# Modelling changes to a minibinder against a DeoR-like sensor domain

The target was a Streptomyces DeoR-like transcriptional repressor C-terminal sensor domain-containing protein.

Target sequence: MPPDEGTARLERRTFDRVFLGADGVTAEDGICEADIRQTRLKELMTRRSDRVYLLVHAAKIGRRPFHAWAPMPPKWTLVTDDSATDADLDPFRAKGIDVVVTDENGDDISGRRS

Starting binder: DKKEKKDAKPVFVVPFGGALNVLAQIDDSEKMRRMLKYVFFDVLKEELKKKGKASDEEKEELENFKKRGGLEFKEIFEFFIDILKKIKKKQ

Computed backbone of the complex, before any changes:
Amino acid sequence: MPPDEGTARLERRTFDRVFLGADGVTAEDGICEADIRQTRLKELMTRRSDRVYLLVHAAKIGRRPFHAWAPMPPKWTLVTDDSATDADLDPFRAKGIDVVVTDENGDDISGRRS
Amino acid sequence: DKKEKKDAKPVFVVPFGGALNVLAQIDDSEKMRRMLKYVFFDVLKEELKKKGKASDEEKEELENFKKRGGLEFKEIFEFFIDILKKIKKKQ
């Protein structure tokens, strides 16, 4: 499937950092989107970025709501809210993915929630 | 329908030092805005460290970014970009 016009422009660039959302995420499959064009755009952006951040609500972790997926690069950061459990997050930690859990003030509490 | 036309989330592409910081479609919610502020604050800290010595003004702006509540998604992004540009500005 050919890329849309936005995707084609991004193929000519590299990025310092990309900040993404998703409809679902798993450690094994990467990120899930309702729209396959979004998965292609996000895969392109992550492939060409030095630093990759995924920001998702805890409720989206471990979820497979749709069938369109983009793999994530080997190194990235998962940022989520403080309703995420260790069961949600441990598969990512096991793969060496950086995990950040933020509280109501936006402070990182991932080291304090053992 | 109208929902499909309004379902587009902002994608921000900001040129910065020969590379881009890209913000691809993030849900706008209170929890998401908190997560975004954390990540942007972390980025600003990292860029200040790369620059070396942070001025008193730069430290104050970073603290204000951290403390400033009640911002909408676009306002958080604009505040982040404004500070980032100041950090990268040549003296």
């Amino acid at each position: 499937m050919p890329p849309d016009e936005g995707t084609a422009r991004l193929e000519r660039r590299t990025f310092d950092r990309v900040f993404l959302g998703a409809d679902g995420v798993t450690a094994e499959d990467g990120i899930c989107e309702a729209d396959i064009r979004q998965t292609r755009l996000k895969e392109l952006m992550t492939r060409r970025s030095d630093r990759v951040y995924l920001l998702v609500h805890a409720a989206k972790i471990g979820r497979r709501p749709f069938h369109a997926w983009a793999p994530m690069p080997p190194k990235w950061t998962l940022v989520t809210d403080d309703s995420a459990t260790d069961a949600d997050l441990d598969p990512f930690r096991a793969k060496g993915i950086d995990v950040v859990v933020t509280d109501e003030n936006g402070d990182d509490i991932s080291g304090r929630r053992s | 329908d109208k929902k499909e036309k309004k379902d587009a989330k902002p994608v921000f592409v900001v040129p910065f030092g020969g590379a881009l910081n890209v913000l691809a479609q993030i849900d706008d919610s209170e929890k998401m805005r908190r997560m975004l502020k954390y990540v942007f604050f972390d980025v600003l800290k990292e860029e200040l460290k790369k620059k070396g010595k942070a001025s008193d003004e730069e430290k104050e702006e970073l603290e204000n970014f951290k403390k400033r509540g009640g911002l909408e998604f676009k306002e958080i992004f604009e505040f982040f970009i404004d500070i980032l540009k100041k950090i990268k500005k040549k003296q």

All structures and binding outcomes here were computed predictions, with no measurements behind them.

## Trial 1

The binder's Leu20Met, Gln25Lys and Glu47Ala changed a strand residue touching the target's Arg13 and Phe15, a loop residue hydrogen-bonded to its Gln38, and a helix residue paired with its Arg17. Swapping them in left predicted binding about equal, and the template, initially the starting binder, stayed. Lys25 formed salt bridges with the target's Asp23 and Glu33, perhaps offsetting the one Ala47 lost.

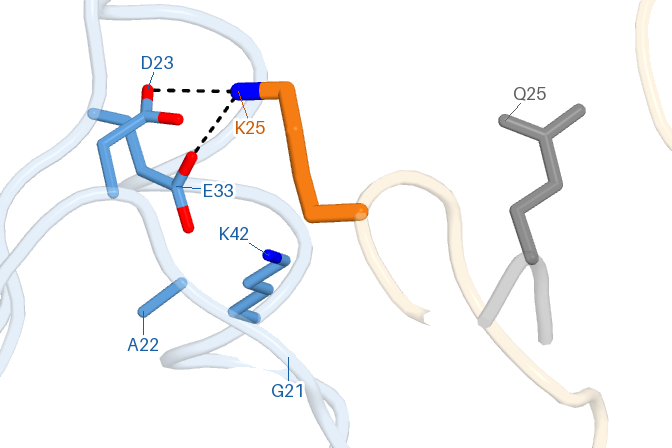
Gln25Lys near the target's Asp23 and Glu33, with the old binder laid onto the new pose, the old side chain gray, the new orange and target residues blue. These views use one predicted model apiece and draw its polar contacts as dashes; the text counts only contacts that most of the models share.

## Trial 2

Ser29Gln changed a loop residue hydrogen-bonded to the target's His57. Met35Tyr and Leu36Tyr enlarged helix residues lying against its Val79 and Leu55, respectively. Predicted binding was diminished, and the template stayed. Tyr35 made additional contacts, but Gln29 lost the hydrogen bond and the binder shifted, suggesting that the rings fitted poorly.

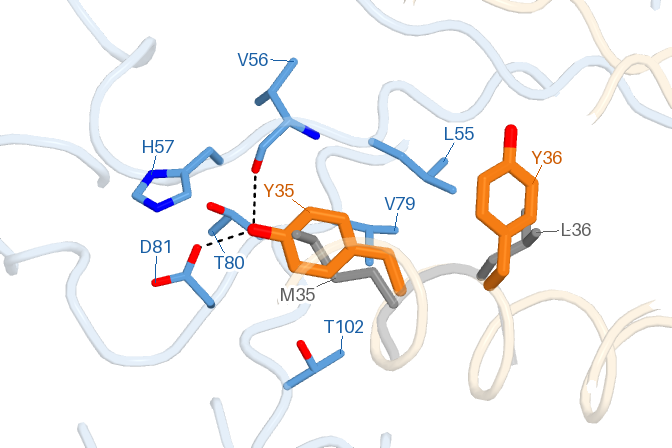
Met35Tyr and Leu36Tyr beside the target's Leu55, Val79 and Asp81.

## Trial 3

Ala19Met and Leu23Phe enlarged residues touching the target's Phe15 and Phe19, respectively. In the helix, Met32Tyr and Val39Ala changed residues on either side of its Leu55. The computed outcome against the template was a loss. Tyr32 hydrogen-bonded to the target's Lys60, but Ala39 no longer reached Tyr53, Leu55 or Val79, which may have contributed.

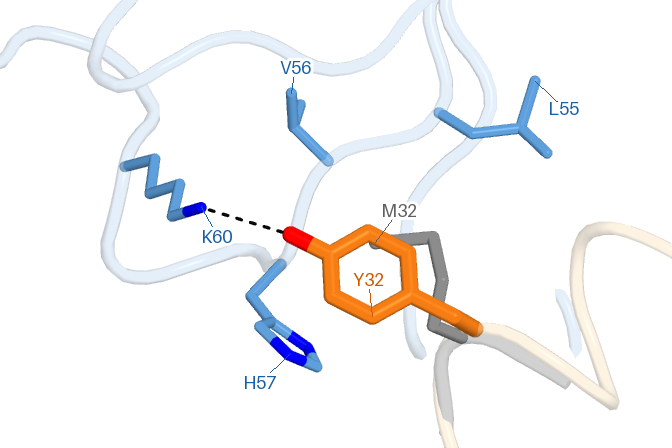
Met32Tyr beside the target's Leu55, His57 and Lys60.

## Trial 4

Ala24Ile enlarged a strand residue that paired with the backbone of the target's Phe19 and touched its Met45. Glu61Lys lay away from the interface. The binder ranked above the template in predicted binding and replaced it. Ile24 additionally reached the target's Val18, Leu20 and Lys42 and bonded to Gly21's backbone. It plausibly filled hydrophobic space that alanine left empty, although neither change was tried alone.

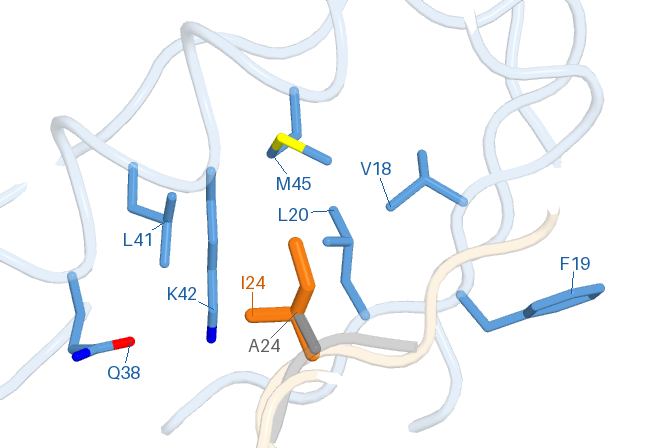
Ala24Ile among the target's Val18, Leu20, Lys42 and Met45.

## Trial 5

Val22Phe and Ile24Phe changed strand residues against the target's Val18 and Met45. Met35Lys changed a helix residue on its Val79, and Lys66Tyr one paired with its Asp107. The set was predicted to be strongly detrimental, and was dropped. Strand pairing survived, but the rings may have been too bulky. Lys35 reached the target's Asp81 while placing a charge beside nonpolar surface, and Tyr66 reduced a salt bridge to a hydrogen bond.

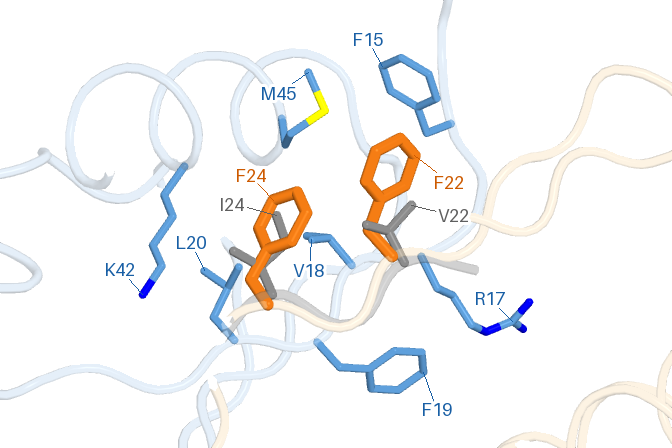
Val22Phe and Ile24Phe near the target's Phe15, Val18 and Met45.

## Trial 6

Leu36Phe and Phe40Met changed helix residues resting on the target's Leu55 and Phe19, respectively. Swapping them in gave a weaker predicted binder, so the template stayed. Both kept their partners, leaving no clear explanation in the contacts.

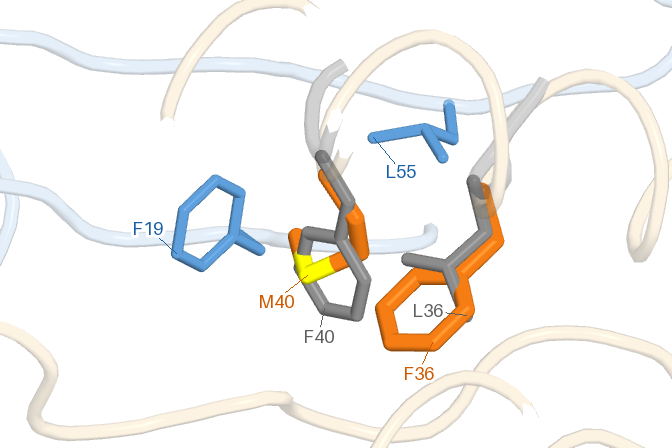
Leu36Phe and Phe40Met beside the target's Leu55 and Phe19.

## Trial 7

Ile24Leu and Gln25His changed neighbors touching the target's Lys42, while Val39Glu and Phe40Ile changed helix residues on its Phe19. Predicted binding was essentially unaffected, and the template stayed. Leu24 kept isoleucine's contacts, as suited a residue of equal size. Glu39 lost the target's Phe19 and Leu55, but the binder's Leu36 reached Phe19, possibly compensating.

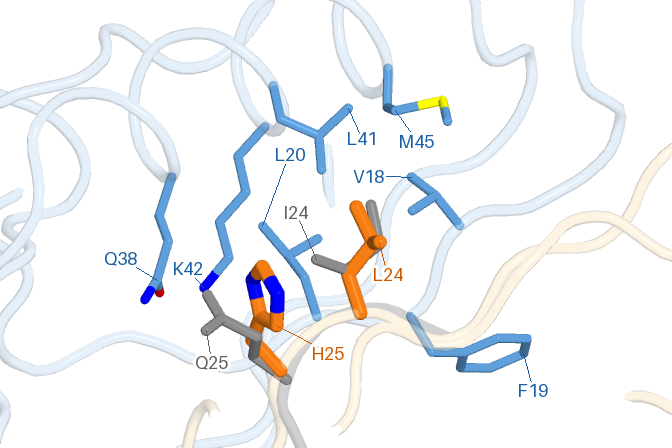
Ile24Leu and Gln25His near the target's Gln38, Lys42 and Met45.

## Trial 8

Ala8Asn and Val14Glu changed loop residues with no steady target contact. Asn21Ile changed a strand residue hydrogen-bonded to the target's Arg17, and Tyr38Leu a helix residue against its Val100, Thr102 and Asp108. The computed outcome was a gain, and this design became the template. Ile21 lay against the target's Arg17 and Phe19, Leu38 kept Thr102 and Asp108, and the loop residues only grazed the target. Better nonpolar fit was a plausible cause, though no change was isolated.

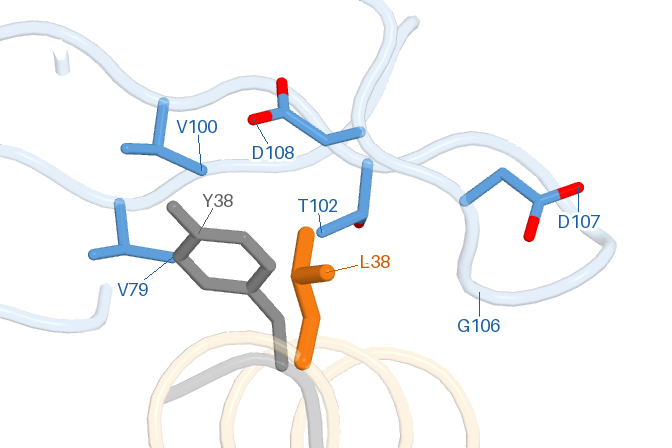
Tyr38Leu beside the target's Val100, Thr102 and Asp108.

## Trial 9

Phe12Val shrank a strand residue against the target's Leu10 and Phe15, and Leu23Ile reshaped one on its Phe19. In predicted binding, the design ranked alongside the template, which stayed. Ile23 kept its contact while Val12 only brushed its partners, suggesting that the ring had contributed little.

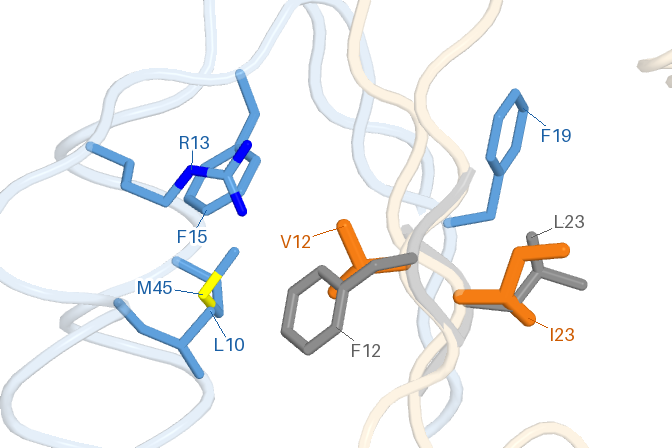
Phe12Val and Leu23Ile near the target's Leu10, Phe15 and Phe19.

## Trial 10

Leu36Phe and Leu38Ile changed helix residues on the target's Leu55 and Thr102, respectively. Glu46Asp and Glu47Gly changed acids paired with its Arg17. The set was predicted to be strongly detrimental, and was dropped. Phe36 and Ile38 gained contacts, but Asp46 lost the target's Arg51 and Gly47 lost Arg17. Alanine had been tolerated at 47, so glycine may have hurt by loosening the helix, as β-branched isoleucine can also do.

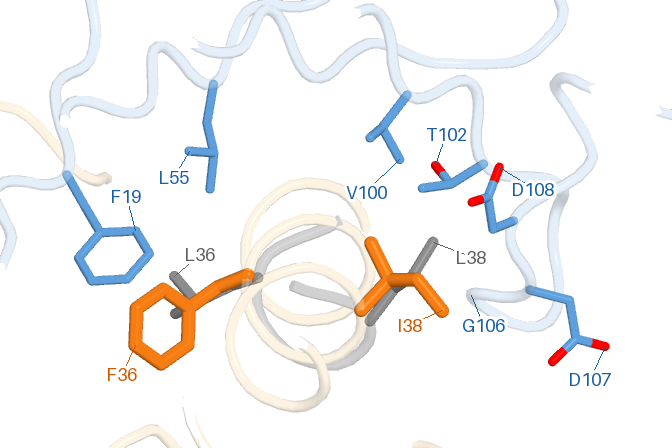
Leu36Phe and Leu38Ile near the target's Phe19, Leu55 and Thr102.

## Trial 11

Leu20Val changed the strand residue on the target's Arg13 and Phe15. In the helix, Leu38Phe and Phe40Asn changed residues on its Thr102 and Phe19, and Asp42Gln neutralized an acid near its Asp108. Swapping these in gave a much weaker predicted binder, and the template stayed. Val20 lost the target's Arg13, Phe38 reached Val100, and polar Asn40 hardly met Phe19. Lost hydrophobic cover there may have outweighed any relief of repulsion.

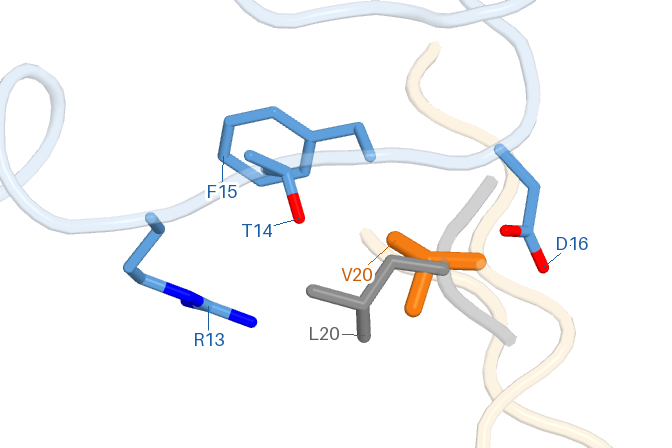
Leu20Val beside the target's Arg13, Phe15 and Asp16.

## Trial 12

Arg34Asp changed a helix residue hydrogen-bonded to the backbone of the target's Glu104, and Val43Trp enlarged one on its Arg17 and Phe19. Predicted binding was about unchanged, and the template stayed. Asp34 lost the bond and Trp43 kept valine's partners, suggesting that the bond was dispensable and that position 43 had room.

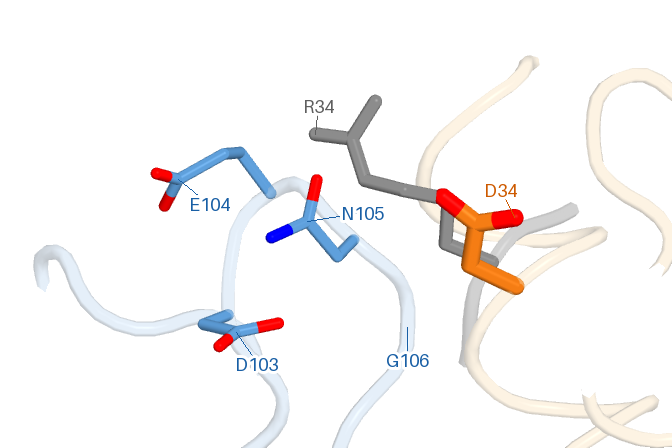
Arg34Asp beside the target's Glu104 and Gly106.

## Trial 13

Lys6Asp changed a helix residue paired with the target's Asp23. Leu23Val and Phe40Ile shrank residues on its Phe19, and Leu38Tyr restored the ring beside its Thr102. The computed outcome was a loss, so the template stayed. Tyr38 hydrogen-bonded to the target's Asp108, but Asp6 and Ile40 lost steady contact. Ile40 had still touched Phe19 in trial 7, so its effect may have depended on its neighbors.

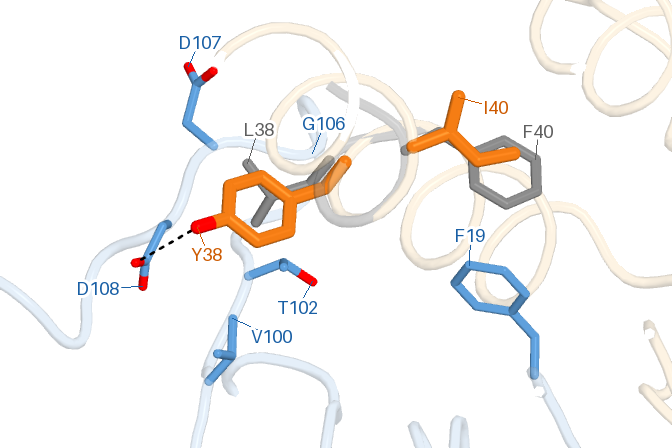
Leu38Tyr and Phe40Ile near the target's Thr102, Asp108 and Phe19.

## Trial 14

Glu4Lys changed a helix residue away from the target, and Pro10Leu a loop residue grazing the target's Leu41. The design ranked alongside the template in predicted binding and was not kept. Lys4 stayed clear and the new leucine only brushed the target's Leu10, so both positions seemed peripheral.

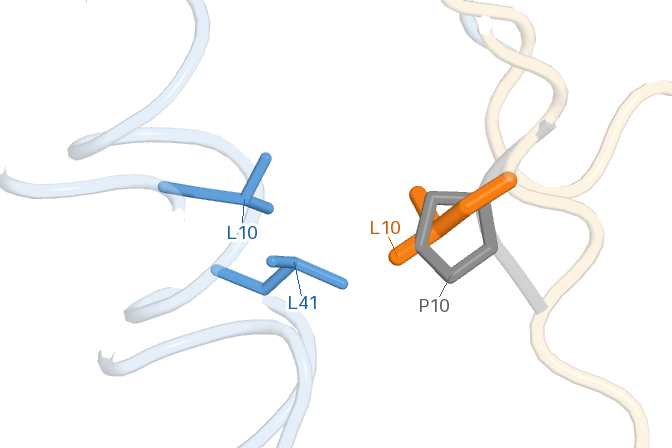
Pro10Leu near the target's Leu10 and Leu41.

## Trial 15

Asn8Pro and Glu14Met changed loop residues grazing the target's Gln38 and Arg13, respectively. Phe12Lys changed the strand residue on its Leu10 and Phe15, and Val43Ile the helix residue on its Arg17 and Phe19. The set was predicted to be detrimental, and was dropped. Ile43 added the target's Tyr53, but Pro8, Lys12 and Met14 made no steady contact. Since valine had been tolerated at 12, lysine's charge was one suspect.

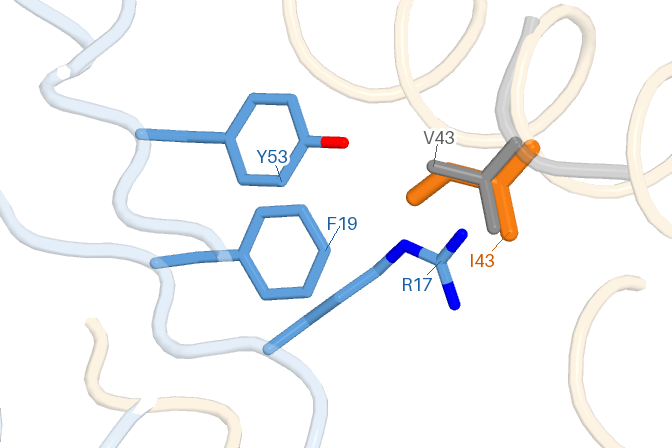
Val43Ile beside the target's Arg17, Phe19 and Tyr53.

## Trial 16

Ile24Met changed the strand residue on the target's Val18 and Met45. Arg34His, Leu38Lys and Val43Glu changed helix residues on its Glu104, Thr102 and Phe19, respectively. Swapping them in gave a weaker predicted binder, and the template stayed. Met24 lost the target's Val18. Glu43 formed salt bridges with its Arg17 and Arg51 but left Phe19, while the binder's Glu46 lost Arg17. The new charge pairs may not have repaid the lost packing.

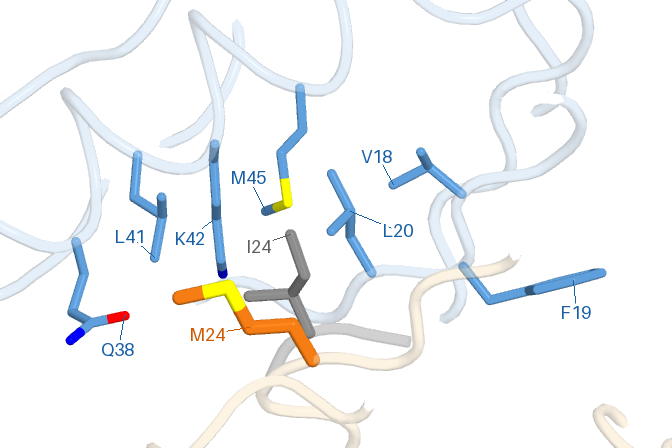
Ile24Met among the target's Val18, Leu41, Lys42 and Met45.

## Trial 17

Phe12Val and Leu20Ala shrank strand residues on the target's Phe15, and Asp42Lys reversed a helix charge near its Asp108. Predicted binding was enhanced, and this design became the template. Ala20 kept its backbone pairing and Phe15 contact. The binder's Lys42 touched the target's Val100 and formed a salt bridge with Asp108. Turning repulsion into attraction was a likely contributor, and Phe12Val had been in a neutral pair before, but Ala20 may also have helped.

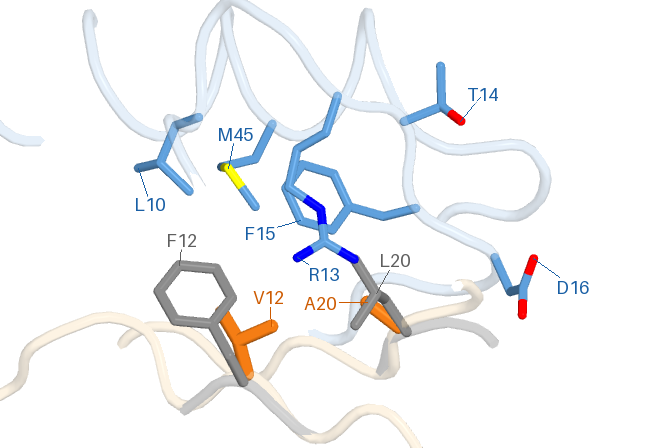
Leu20Ala and Phe12Val near the target's Arg13, Phe15 and Asp16.

## Trial 18

Gln25Gly changed a loop residue hydrogen-bonded to the target's Lys42, Val43Ile a helix residue on its Arg17, Phe19 and Tyr53, and Lys66Arg a helix residue paired with its Asp107. The computed outcome was a wash, and the template stayed. Ile43 kept its partners while Gly25 and Arg66 only skimmed the target, suggesting that the lost polar bonds mattered little.

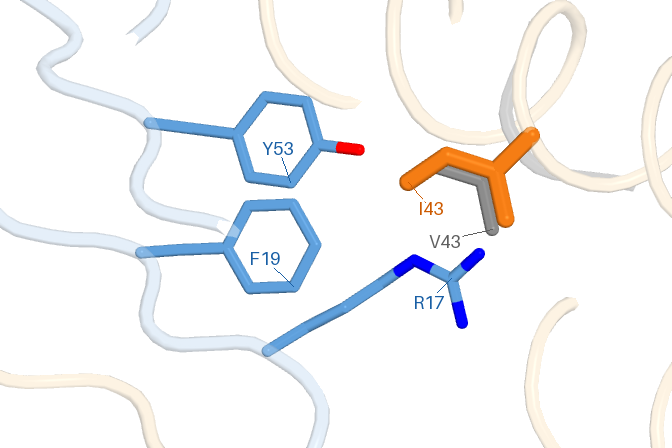
Val43Ile against the target's Arg17, Phe19 and Tyr53.

## What the predictions favored

The best design came from trial 17 and ranked far above the start in predicted binding, with a confidently modelled interface. It carried Ala8Asn, Phe12Val, Val14Glu, Leu20Ala, Asn21Ile, Ala24Ile, Tyr38Leu, Asp42Lys and Glu61Lys.

Final binder: DKKEKKDNKPVVVEPFGGAAIVLIQIDDSEKMRRMLKLVFFKVLKEELKKKGKASDEEKEKLENFKKRGGLEFKEIFEFFIDILKKIKKKQ

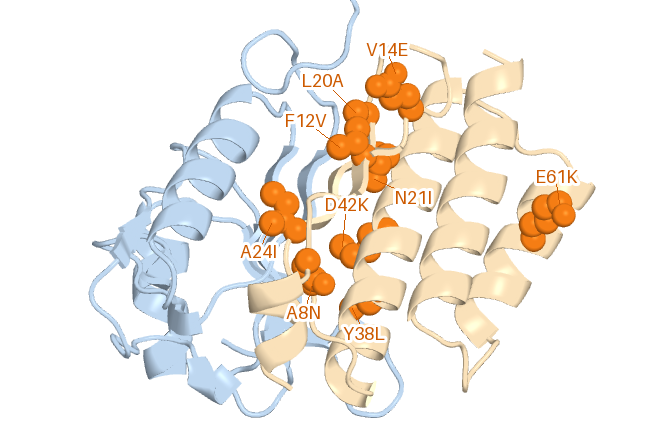
The final complex, with the target pale blue, the binder pale orange and side chains differing from the start as orange spheres.

Because changes came in groups, these preferences were inferences. The predictions favored a binder strand at positions 20 to 24, paired with the target's backbone from Asp16 to Gly21. Alanine sufficed at 20, while isoleucine at 21, valine at 22 and isoleucine or leucine at 24 supplied nonpolar packing.

The binder's helix was best with Met32, Met35, Leu36, Val39, Phe40 and Val43 covering the surface around the target's Phe19, Tyr53, Leu55 and Val79, and with Leu38 on its Thr102. At the rim, the predictions favored lysine at 42 facing the target's Asp108, and the best design kept Glu46 facing its Arg17 and Arg51. Binder positions 25 and 43 accepted varied side chains.

The changes to avoid, seen only in designs predicted to bind more weakly, were rings at binder positions 22, 23, 24, 32, 35 and 36, departures from Leu38, asparagine at 40, glutamate at 43 and glycine at 47.